# An antibody Fv against an archease domain

The surface we are looking at combined the side of a helix, the edges of neighboring strands, and several loops, and it mixed acidic side chains with aromatic and aliphatic ones. It belonged to an archease domain-containing protein from Candidatus Lokiarchaeota, and the binder covering it was an antibody Fv. All structures and all gains or losses in binding were computed, and none was checked by measurement.

Target sequence: MEKNNLFSGYEFLNHPADVWVHAWGKTFEEAIENCVYSLMETMFEGSIIESKITRDIVIEEETKGSLLVAFLSEFLYIFDTDYLIFNHVKIDPIITNSAGKIELHAKCQGEVFDQLKHIPDIEVKAITYSYLEINEEKNRTEIKIVYDI

Starting Fv: VH: EVQLLESGGGVVQPGGSLRLSCAASGFSFLVSTMNWVRQAPGRGLEWVSAIRGISGTTYYADSVKGRFTISRDNSKNTLYLQMNSLRAEDTAVYYCAKTKSQFFGGGFVSWFEYWGQGTLVTVSS VL: DIVMTQSPLSLPVTPGEPASISCRSSQSLLSSGGYNLLDWYLQKPGQSPQLLIYLASNRYSGVPDRFSGSGSGTDFTLKISRVEAEDVGVYYCMQGLQYPRTFGQGTRLEIK

Predicted structure:
């Protein structure tokens, strides 16, 4: 199965100081999954990450923009606190809950970071709202987002 | 449009030094792993060195370790290869190559997506 | 280091006929993610190398569909269904599994 093609993938855009990402998918959920993969590439390029641990993530926010930033930020937090890194992310269809907020449920797979196996690359300080774009079409969603380094 | 333009090749005596440059445009140089690959006249391709984006982690073939230094200037989108203690067997066309990386479940995959035109280094007495 | 061995090293072909190039690695190139980290490059006369096939079987953008790659683990094949004059050059396989990156010796395809 191809991960990076016309219908699903990510690429890095040219930015002088920070990491600028363009991610796309058939759905908003798939485009977000590709943002996670771009974040893992940013932080751990060249590392083999195995599926030894499953972690569930639930995020609730007011807007799709804040949901995206909060969800990606969770991966930074989990790495800082639990040293977990991920090779697979599956997002269930995003729903609006009874409180009127947007709710994201994800099942993530990965393992504990091991400095003998994994090679850290770029420290990501924050997921930002800078140049944030979310463009949703019938069978295609595109996201542009900046990771502060 | 992606461009990789090597320069700095020339003729040098054994034991001499030479510095190669590769000017890059049309892609995110900052996050891209860059490579030098060489080809001796009439011979096959040999990977020489790589340098990761911002981290600057470097890798070298055993044949050049300790003599060659790869570096980059991200503000100028330029890759360098400092070649010291040159030997006759270092005679080759030197290519700059951009790695394309992709994250797939289970890890990263990568290949050389774009190549420059090469610059010739001749080491002769 | 992973040793890459190509055969044949010289491949004269009549135009319009098929061609097949073999690449064998000294260890498996199958990643934990289920991808074979084997790429094919073509160097046409007087030119720099260009990517043809990545991850064993995926044609790069703009590569004609007469080119196909197959194989897994240690044994890989590049096929050209109908050789054309523009296909002349040297074909290299390369492994992307580990550093140092290593190439096969090259297969020179010529029109006879």
């Amino acid at each position: 199965m191809e991960k990076n093609n016309l219908f699903s993938g990510y690429e890095f855009l040219n930015h002088p100081a920070d990491v600028w990402v363009h991610a796309w998918g058939k759905t908003f959920e798939e485009a977000i999954e590709n943002c996670v993969y771009s974040l893992m590439e940013t932080m751990f390029e060249g590392s083999i990450i195995e599926s030894k641990i499953t972690r569930d993530i639930v995020i609730e926010e007011e807007t799709k923009g804040s949901l995206l930033v909060a969800f990606l930020s969770e991966f930074l937090y989990i790495f800082d606190t639990d040293y977990l890194i991920f090779n697979h992310v599956k997002i269930d269809p995003i729903i609006t809950n009874s409180a009127g907020k947007i709710e994201l449920h994800a099942k993530c797979q990965g393992e504990v970071f091991d400095q003998l196996k994994h090679i850290p690359d770029i420290e990501v300080k924050a997921i930002t709202y800078s140049y944030l774009e979310i463009n949703e079409e019938k069978n295609r969603t595109e996201i542009k987002i900046v990771y502060d380094i | 449009e992606v461009q990789l333009l090597e320069s700095g090749g020339g003729v040098v005596q054994p034991g001499g030094s030479l510095r190669l440059s590769c000017a890059a445009s049309g892609f995110s140089f900052l996050v891209s792993t860059m490579n030098w690959v060489r080809q001796a006249p009439g011979r096959g391709l040999e990977w020489v060195s790589a340098i990761r984006g911002i981290s600057g982690t470097t890798y070298y073939a055993d044949s050049v370790k300790g003599r060659f230094t790869i570096s980059r200037d991200n503000s100028k989108n330029t890759l360098y290869l400092q070649m010291n203690s040159l030997r006759a067997e270092d005679t080759a066309v030197y290519y700059c190559a951009k790695t394309k990386s992709q994250f797939f479940g289970g890890g990263f995959v990568s290949w050389f997506e774009y190549w420059g035109q090469g610059t010739l280094v001749t080491v002769s007495s | 280091d992973i040793v890459m061995t190509q055969s044949p090293l010289s491949l004269p072909v009549t135009p319009g006929e098929p061609a097949s190039i073999s690449c064998r690695s000294s260890q498996s190139l199958l990643s934990s993610g289920g991808y074979n980290l084997l790429d094919w490059y073509l160097q046409k006369p007087g030119q720099s190398p260009q990517l043809l096939i990545y991850l064993a079987s995926n044609r790069y953008s703009g590569v004609p569909d007469r080119f196909s790659g197959s194989g897994s683990g240690t044994d890989f094949t590049l096929k050209i269904s109908r050789v054309e004059a523009e296909d002349v050059g040297v074909y290299y396989c390369m492994q992307g599994l580990q550093y140092p990156r290593t190439f096969g010796q090259g297969t020179r395809l010529e029109i006879k």

Numbering runs sequentially along each chain. I will label binder residues heavy-chain or light-chain; unlabeled residues belong to the target. At each step, a script made replacements in the best design so far, which I will call the template.

At the start, the heavy chain supplied the main contacts. CDR-H1 lay against F12 and V19, CDR-H2 met E45, D121 and I122, and CDR-H3 placed heavy-chain F103 and F108 against the helix carrying Y37, M40 and E41.

## CDR-H2 and the acidic loops

Under the first replacement, R to K at heavy-chain position 52, the interface was predicted to become stronger. The arginine had formed salt bridges with E45 and D121 and a hydrogen bond to the E45 backbone. Lysine kept that hydrogen bond and rested against I119 and D121, although the salt bridges were absent from this model. Perhaps a slimmer side chain, still positively charged, fitted better between these acidic loops. The lysine went into the template.

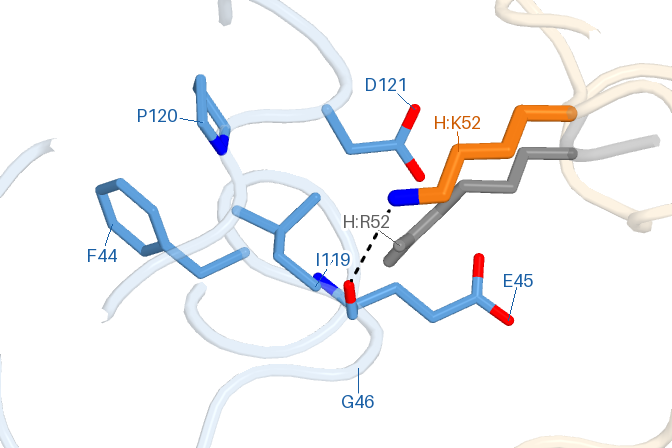
R to K at heavy-chain position 52, with the old side chain gray, the new one orange, and target residues, including E45, I119 and D121, blue. Only one of the repeated predictions is pictured each time, with dashes for its possible hydrogen bonds; the description keeps to bonds found in a majority of the models.

## CDR-H3 and CDR-H1

The next step paired Q to Y at heavy-chain position 102 with F to L at heavy-chain position 108, both in CDR-H3, and was predicted to be very unfavorable for binding. The glutamine had hydrogen-bonded to N4, while the phenylalanine had covered M40, E41, G46 and S47. The variant could not be placed reliably on the target, so we cannot read its contacts or divide the blame. Both replacements were dropped.

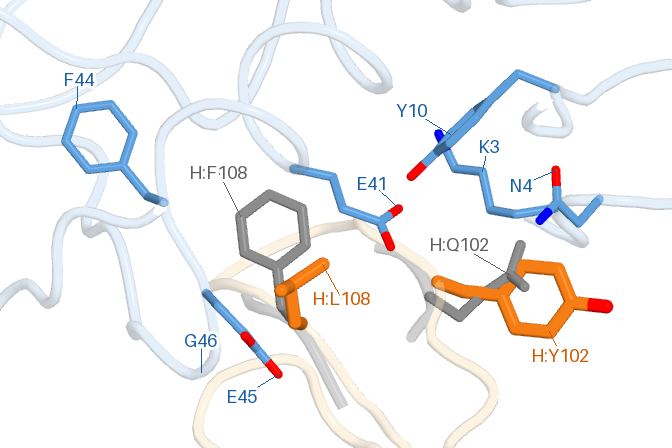
Q to Y at heavy-chain position 102 and F to L at heavy-chain position 108, with N4, Y10, E41 and F44.

The binder with F to G at heavy-chain position 29, in CDR-H1, was a much weaker predicted hit than the template. This phenylalanine had made no lasting contact with the target, yet without it the binding geometry became uncertain. A ring here commonly anchors the loop in the antibody's core, so glycine may have removed that support. The phenylalanine stayed.

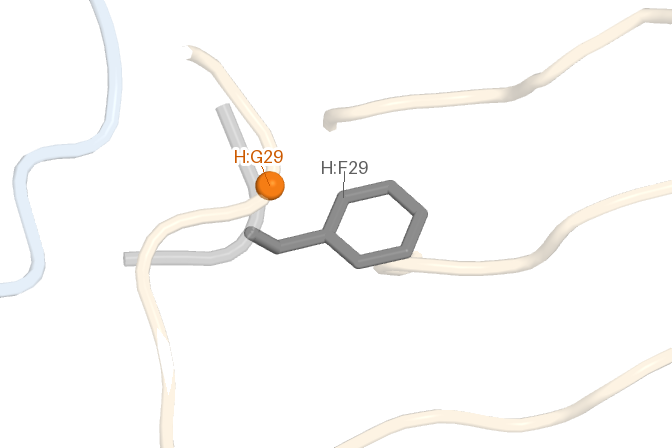
F to G at heavy-chain position 29, with no target residue close enough to draw.

With G to H at heavy-chain position 105, near the tip of CDR-H3, affinity was estimated to be lower than the template's. The glycine had only grazed M1, and the histidine variant gave no dependable pose. An imidazole may have been awkward to accommodate in this turn, but the contacts cannot tell us. The template was unchanged.

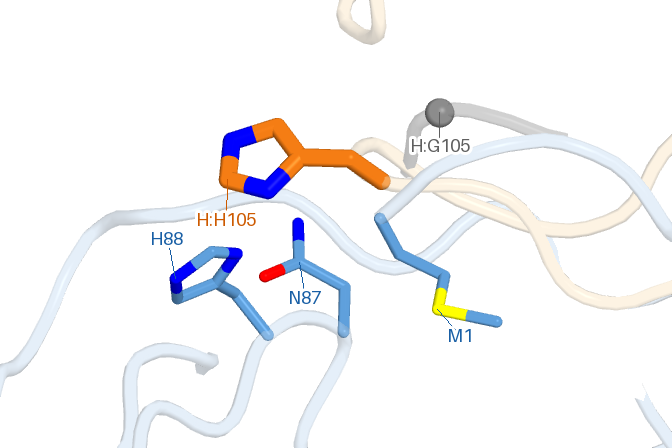
G to H at heavy-chain position 105, with M1, N87 and H88.

With T to F at heavy-chain position 99, at the base of CDR-H3, the modelled complex seemed more loosely bound. Threonine had brushed E45, whereas phenylalanine found no steady partner on the target. So little contact changed that crowding within the antibody is my best guess. Threonine was retained.

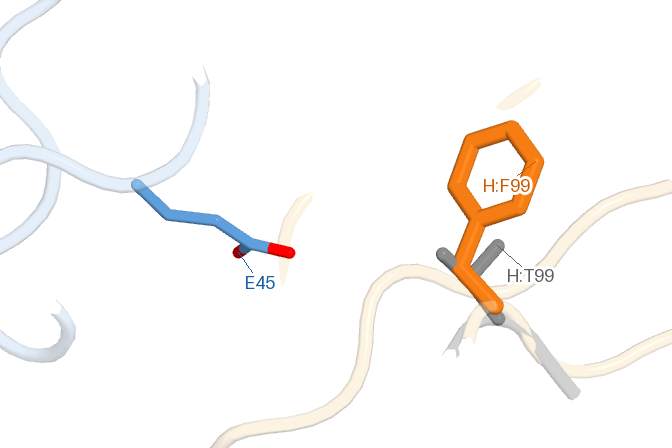
T to F at heavy-chain position 99, with E45.

## From the N-terminal segment to the helix

Then came I to K at heavy-chain position 54, in CDR-H2, together with Q to H at heavy-chain position 102, a pair predicted to outperform the template. The isoleucine had touched I122 and I149; lysine kept only I122. At position 102, the hydrogen bond to N4 gave way to one with S8, and the histidine ring lay against S8 and Y10.

The whole pose shifted too. Heavy-chain F104 and light-chain N58 reached F7, while CDR-H1 gave up contacts with F12 and D18. Added positive charge near D121 and ring packing on Y10 could each have helped, but neither was tested alone. Both replacements were carried forward.

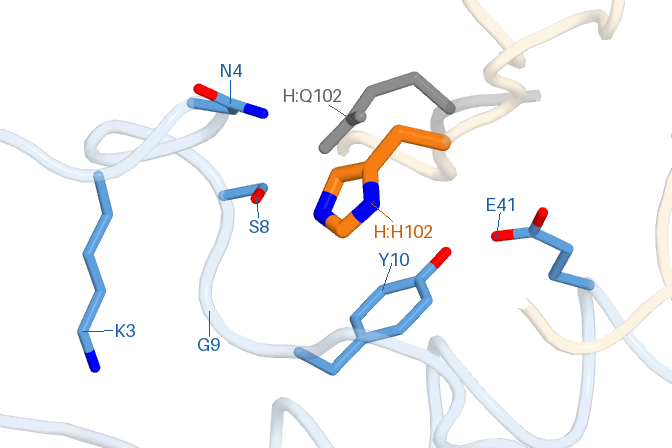
Q to H at heavy-chain position 102, with N4, S8 and Y10.

Under F to I at heavy-chain position 108, the interface was expected to become weaker. The ring had spread across M40, E41, F44 and the loop from E45 to S47. Isoleucine packed only against E41 and E45, with a backbone hydrogen bond to S47, and contacts with F7 and S8 disappeared elsewhere. A branched side chain apparently could not cover this patch as a flat ring did, and phenylalanine remained.

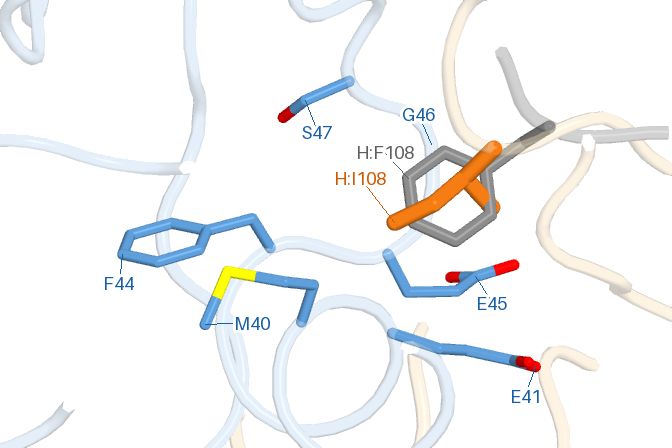
F to I at heavy-chain position 108, with M40, E41, F44 and E45.

## Around E45 and Y10

T to V at heavy-chain position 33, in CDR-H1, was computed to be favorable for binding. Threonine had hydrogen-bonded to E45; valine, almost the same shape but with a methyl in place of the hydroxyl, simply packed against it. Heavy-chain H102 lost S8 and light-chain N58 lost F7, so the contacts do not readily explain the gain. With other polar partners around E45, this hydroxyl may not have repaid the cost of shedding its water. Valine joined the template.

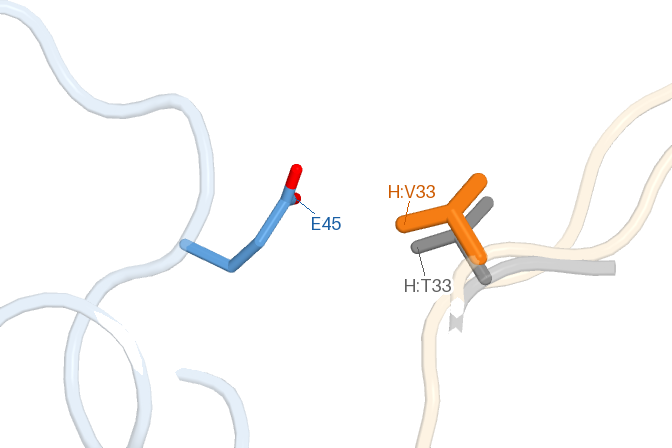
T to V at heavy-chain position 33, with E45.

The binder with S to A at heavy-chain position 101, in CDR-H3, came out as a far weaker predicted hit. Serine had both touched E45 and hydrogen-bonded to it, and with alanine no trustworthy pose emerged. Compare this with the previous step: each removed a hydroxyl from the same glutamate, with opposite results. This hydrogen bond may have been the one that held CDR-H3 in place. Serine was kept.

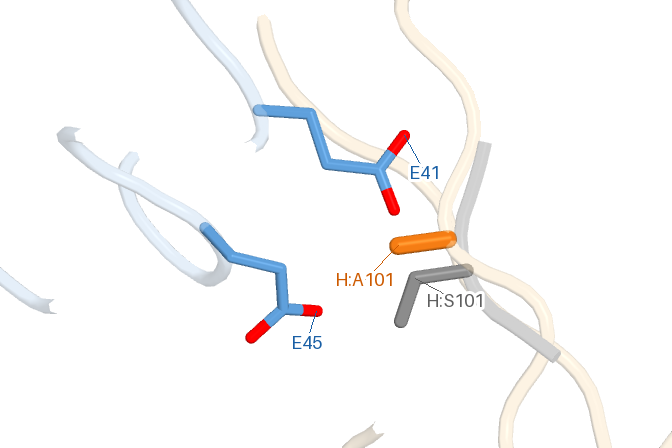
S to A at heavy-chain position 101, with E41 and E45.

For F to Q at heavy-chain position 108 combined with Y to H at light-chain position 54, in the framework, estimated affinity fell far below the template's. Glutamine hydrogen-bonded to the G46 backbone but no longer packed on M40, G46 or S47. The light-chain histidine met K3, where tyrosine had skimmed L6. Meanwhile, heavy-chain K52 lost a salt bridge with E45 that had appeared in the template. Losing the ring plausibly hurt, though the effects were not separated, and neither replacement was kept.

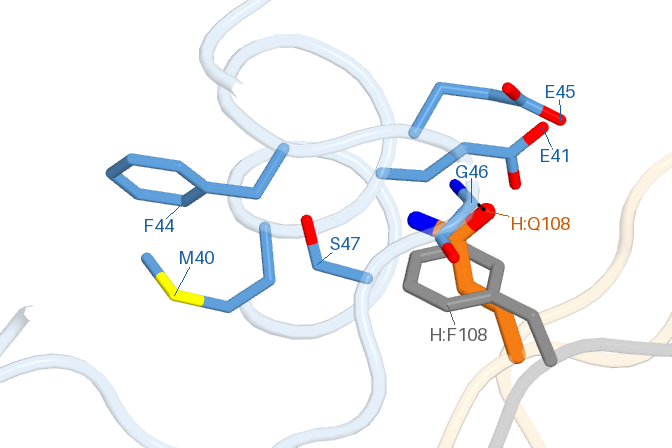
F to Q at heavy-chain position 108, with M40, E41, E45 and G46.

With H to R at heavy-chain position 102, the complex seemed less tightly bound in the prediction. Histidine had rested on Y10; arginine did so too, and added a hydrogen bond to its backbone. The contacts therefore leave the loss unexplained, although confining a long, charged side chain may have cost more than the bond returned. Histidine stayed.

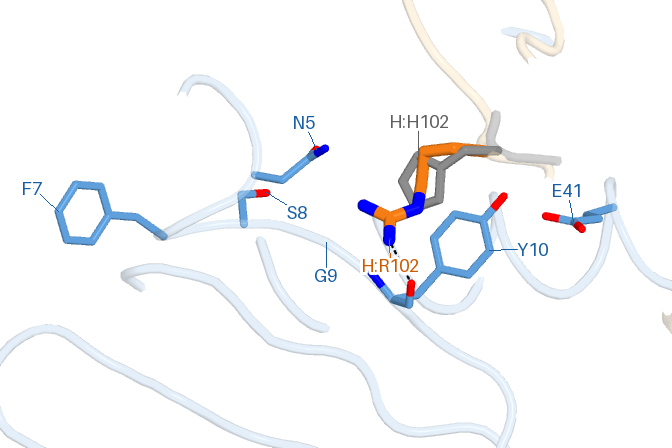
H to R at heavy-chain position 102, with F7, S8, Y10 and E41.

## The light-chain edge and the heavy-chain loops

The combination of S to H at heavy-chain position 55, in CDR-H2, and Y to N at light-chain position 54 was predicted to outdo the template. Serine had hydrogen-bonded to D121 and the P120 backbone, and tyrosine had just reached L6. Neither new residue held a steady target contact. Elsewhere, heavy-chain F103 gained M40 and I49, and heavy-chain K52 packed against E45, while heavy-chain G106 lost a backbone hydrogen bond to N87. The benefit may have been indirect, through a reseating of the loops, and cannot be assigned to either replacement. Both entered the template.

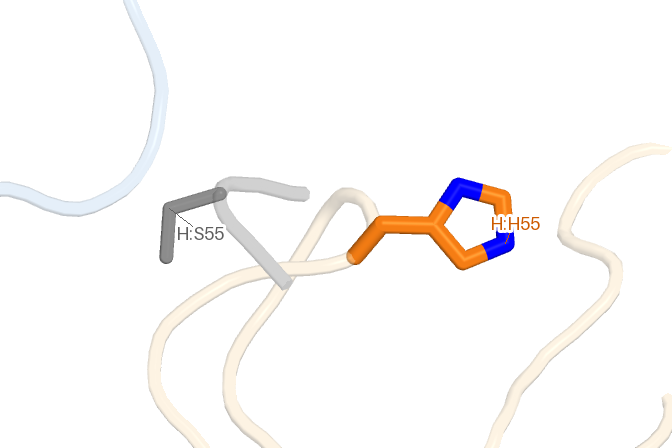
S to H at heavy-chain position 55, with the old binder laid onto the new pose and no target residue near enough to draw.

Under F to Y at heavy-chain position 108 and S to Y at light-chain position 61, in CDR-L2, the modelled interface became much weaker. The heavy-chain tyrosine hydrogen-bonded to E45 but gave up the packing on E41, F44 and S47. The light-chain tyrosine lay against M1 and E2, where serine had met N4, and heavy-chain G106 lost its backbone hydrogen bond to I49. The extra hydroxyl at position 108 may have displaced the ring, though the light-chain replacement could also have been responsible. The pair was discarded.

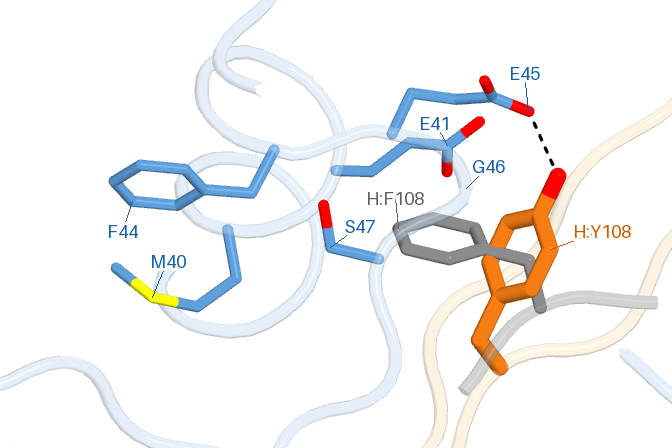
F to Y at heavy-chain position 108, with E41, F44, E45 and S47.

F to P at heavy-chain position 104, in CDR-H3, along with N to Y at light-chain position 54, was predicted to be unfavorable for binding. The phenylalanine had packed on F7, whereas proline merely grazed Y37. The restored tyrosine brushed N4 and N5, where asparagine had made no lasting contact. Heavy-chain F103 and G106 both let go of I49. Lost aromatic packing, a stiffer loop or the returning tyrosine could each have contributed, and the template stood.

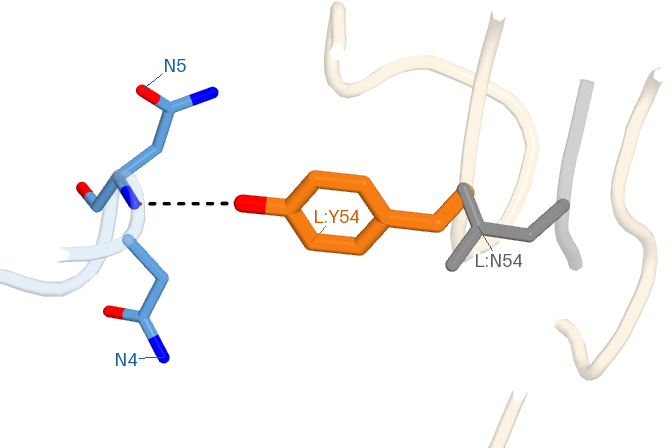
N to Y at light-chain position 54, with N4 and N5.

The binder with G to P at heavy-chain position 105 was a predicted hit comparable to the template. Proline packed on Y37, where glycine had no steady contact, but heavy-chain F108 lost E41 and F44, and heavy-chain G106 switched its backbone hydrogen bond from I49 to N87. Gains and losses may have cancelled. This position thus tolerated a compact proline in this template, though histidine had fared worse earlier. Glycine was retained.

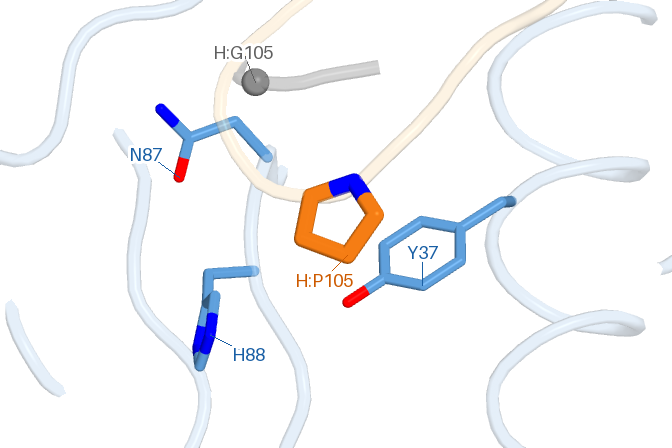
G to P at heavy-chain position 105, with the old binder laid onto the new pose and Y37, N87 and H88 drawn.

## What this surface wants

The best design overall was the template formed in step twelve. It carried heavy-chain V33, K52, K54, H55 and H102 and light-chain N54. Its interface was modelled with confidence, and it was predicted to bind far better than the start.

Final Fv: VH: EVQLLESGGGVVQPGGSLRLSCAASGFSFLVSVMNWVRQAPGRGLEWVSAIKGKHGTTYYADSVKGRFTISRDNSKNTLYLQMNSLRAEDTAVYYCAKTKSHFFGGGFVSWFEYWGQGTLVTVSS VL: DIVMTQSPLSLPVTPGEPASISCRSSQSLLSSGGYNLLDWYLQKPGQSPQLLINLASNRYSGVPDRFSGSGSGTDFTLKISRVEAEDVGVYYCMQGLQYPRTFGQGTRLEIK

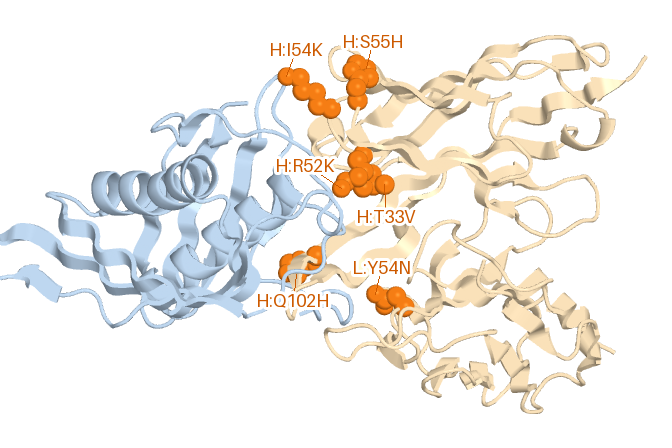
The whole final complex, with the target pale blue, the binder pale orange, and side chains that differ from the start as orange spheres.

The predictions favored an interface organized around E45, with a hydroxyl at heavy-chain position 101, a small nonpolar valine at 33, and a lysine at 52 reaching between E45 and D121. Beside it, they favored phenylalanine at heavy-chain position 108, spread over E41 and F44 through S47; every variant that replaced it did worse, although only isoleucine was tested alone.

Heavy-chain F103, never varied, occupied the patch formed by Y37, M40, I49 and N87. Toward the N-terminus, histidine was preferred to arginine at heavy-chain position 102, against Y10, while F7 was surrounded by heavy-chain F104, V109 and W111 and light-chain Y35 and L55. Heavy-chain K54 and H55 and light-chain N54 were supported only as members of pairs.

The predictions argued against removing the ring at heavy-chain position 29, or introducing phenylalanine at 99 or histidine at 105, even though those positions hardly touched the target. Nor did they favor adding hydrogen bonds for their own sake, especially at the cost of broad aromatic packing.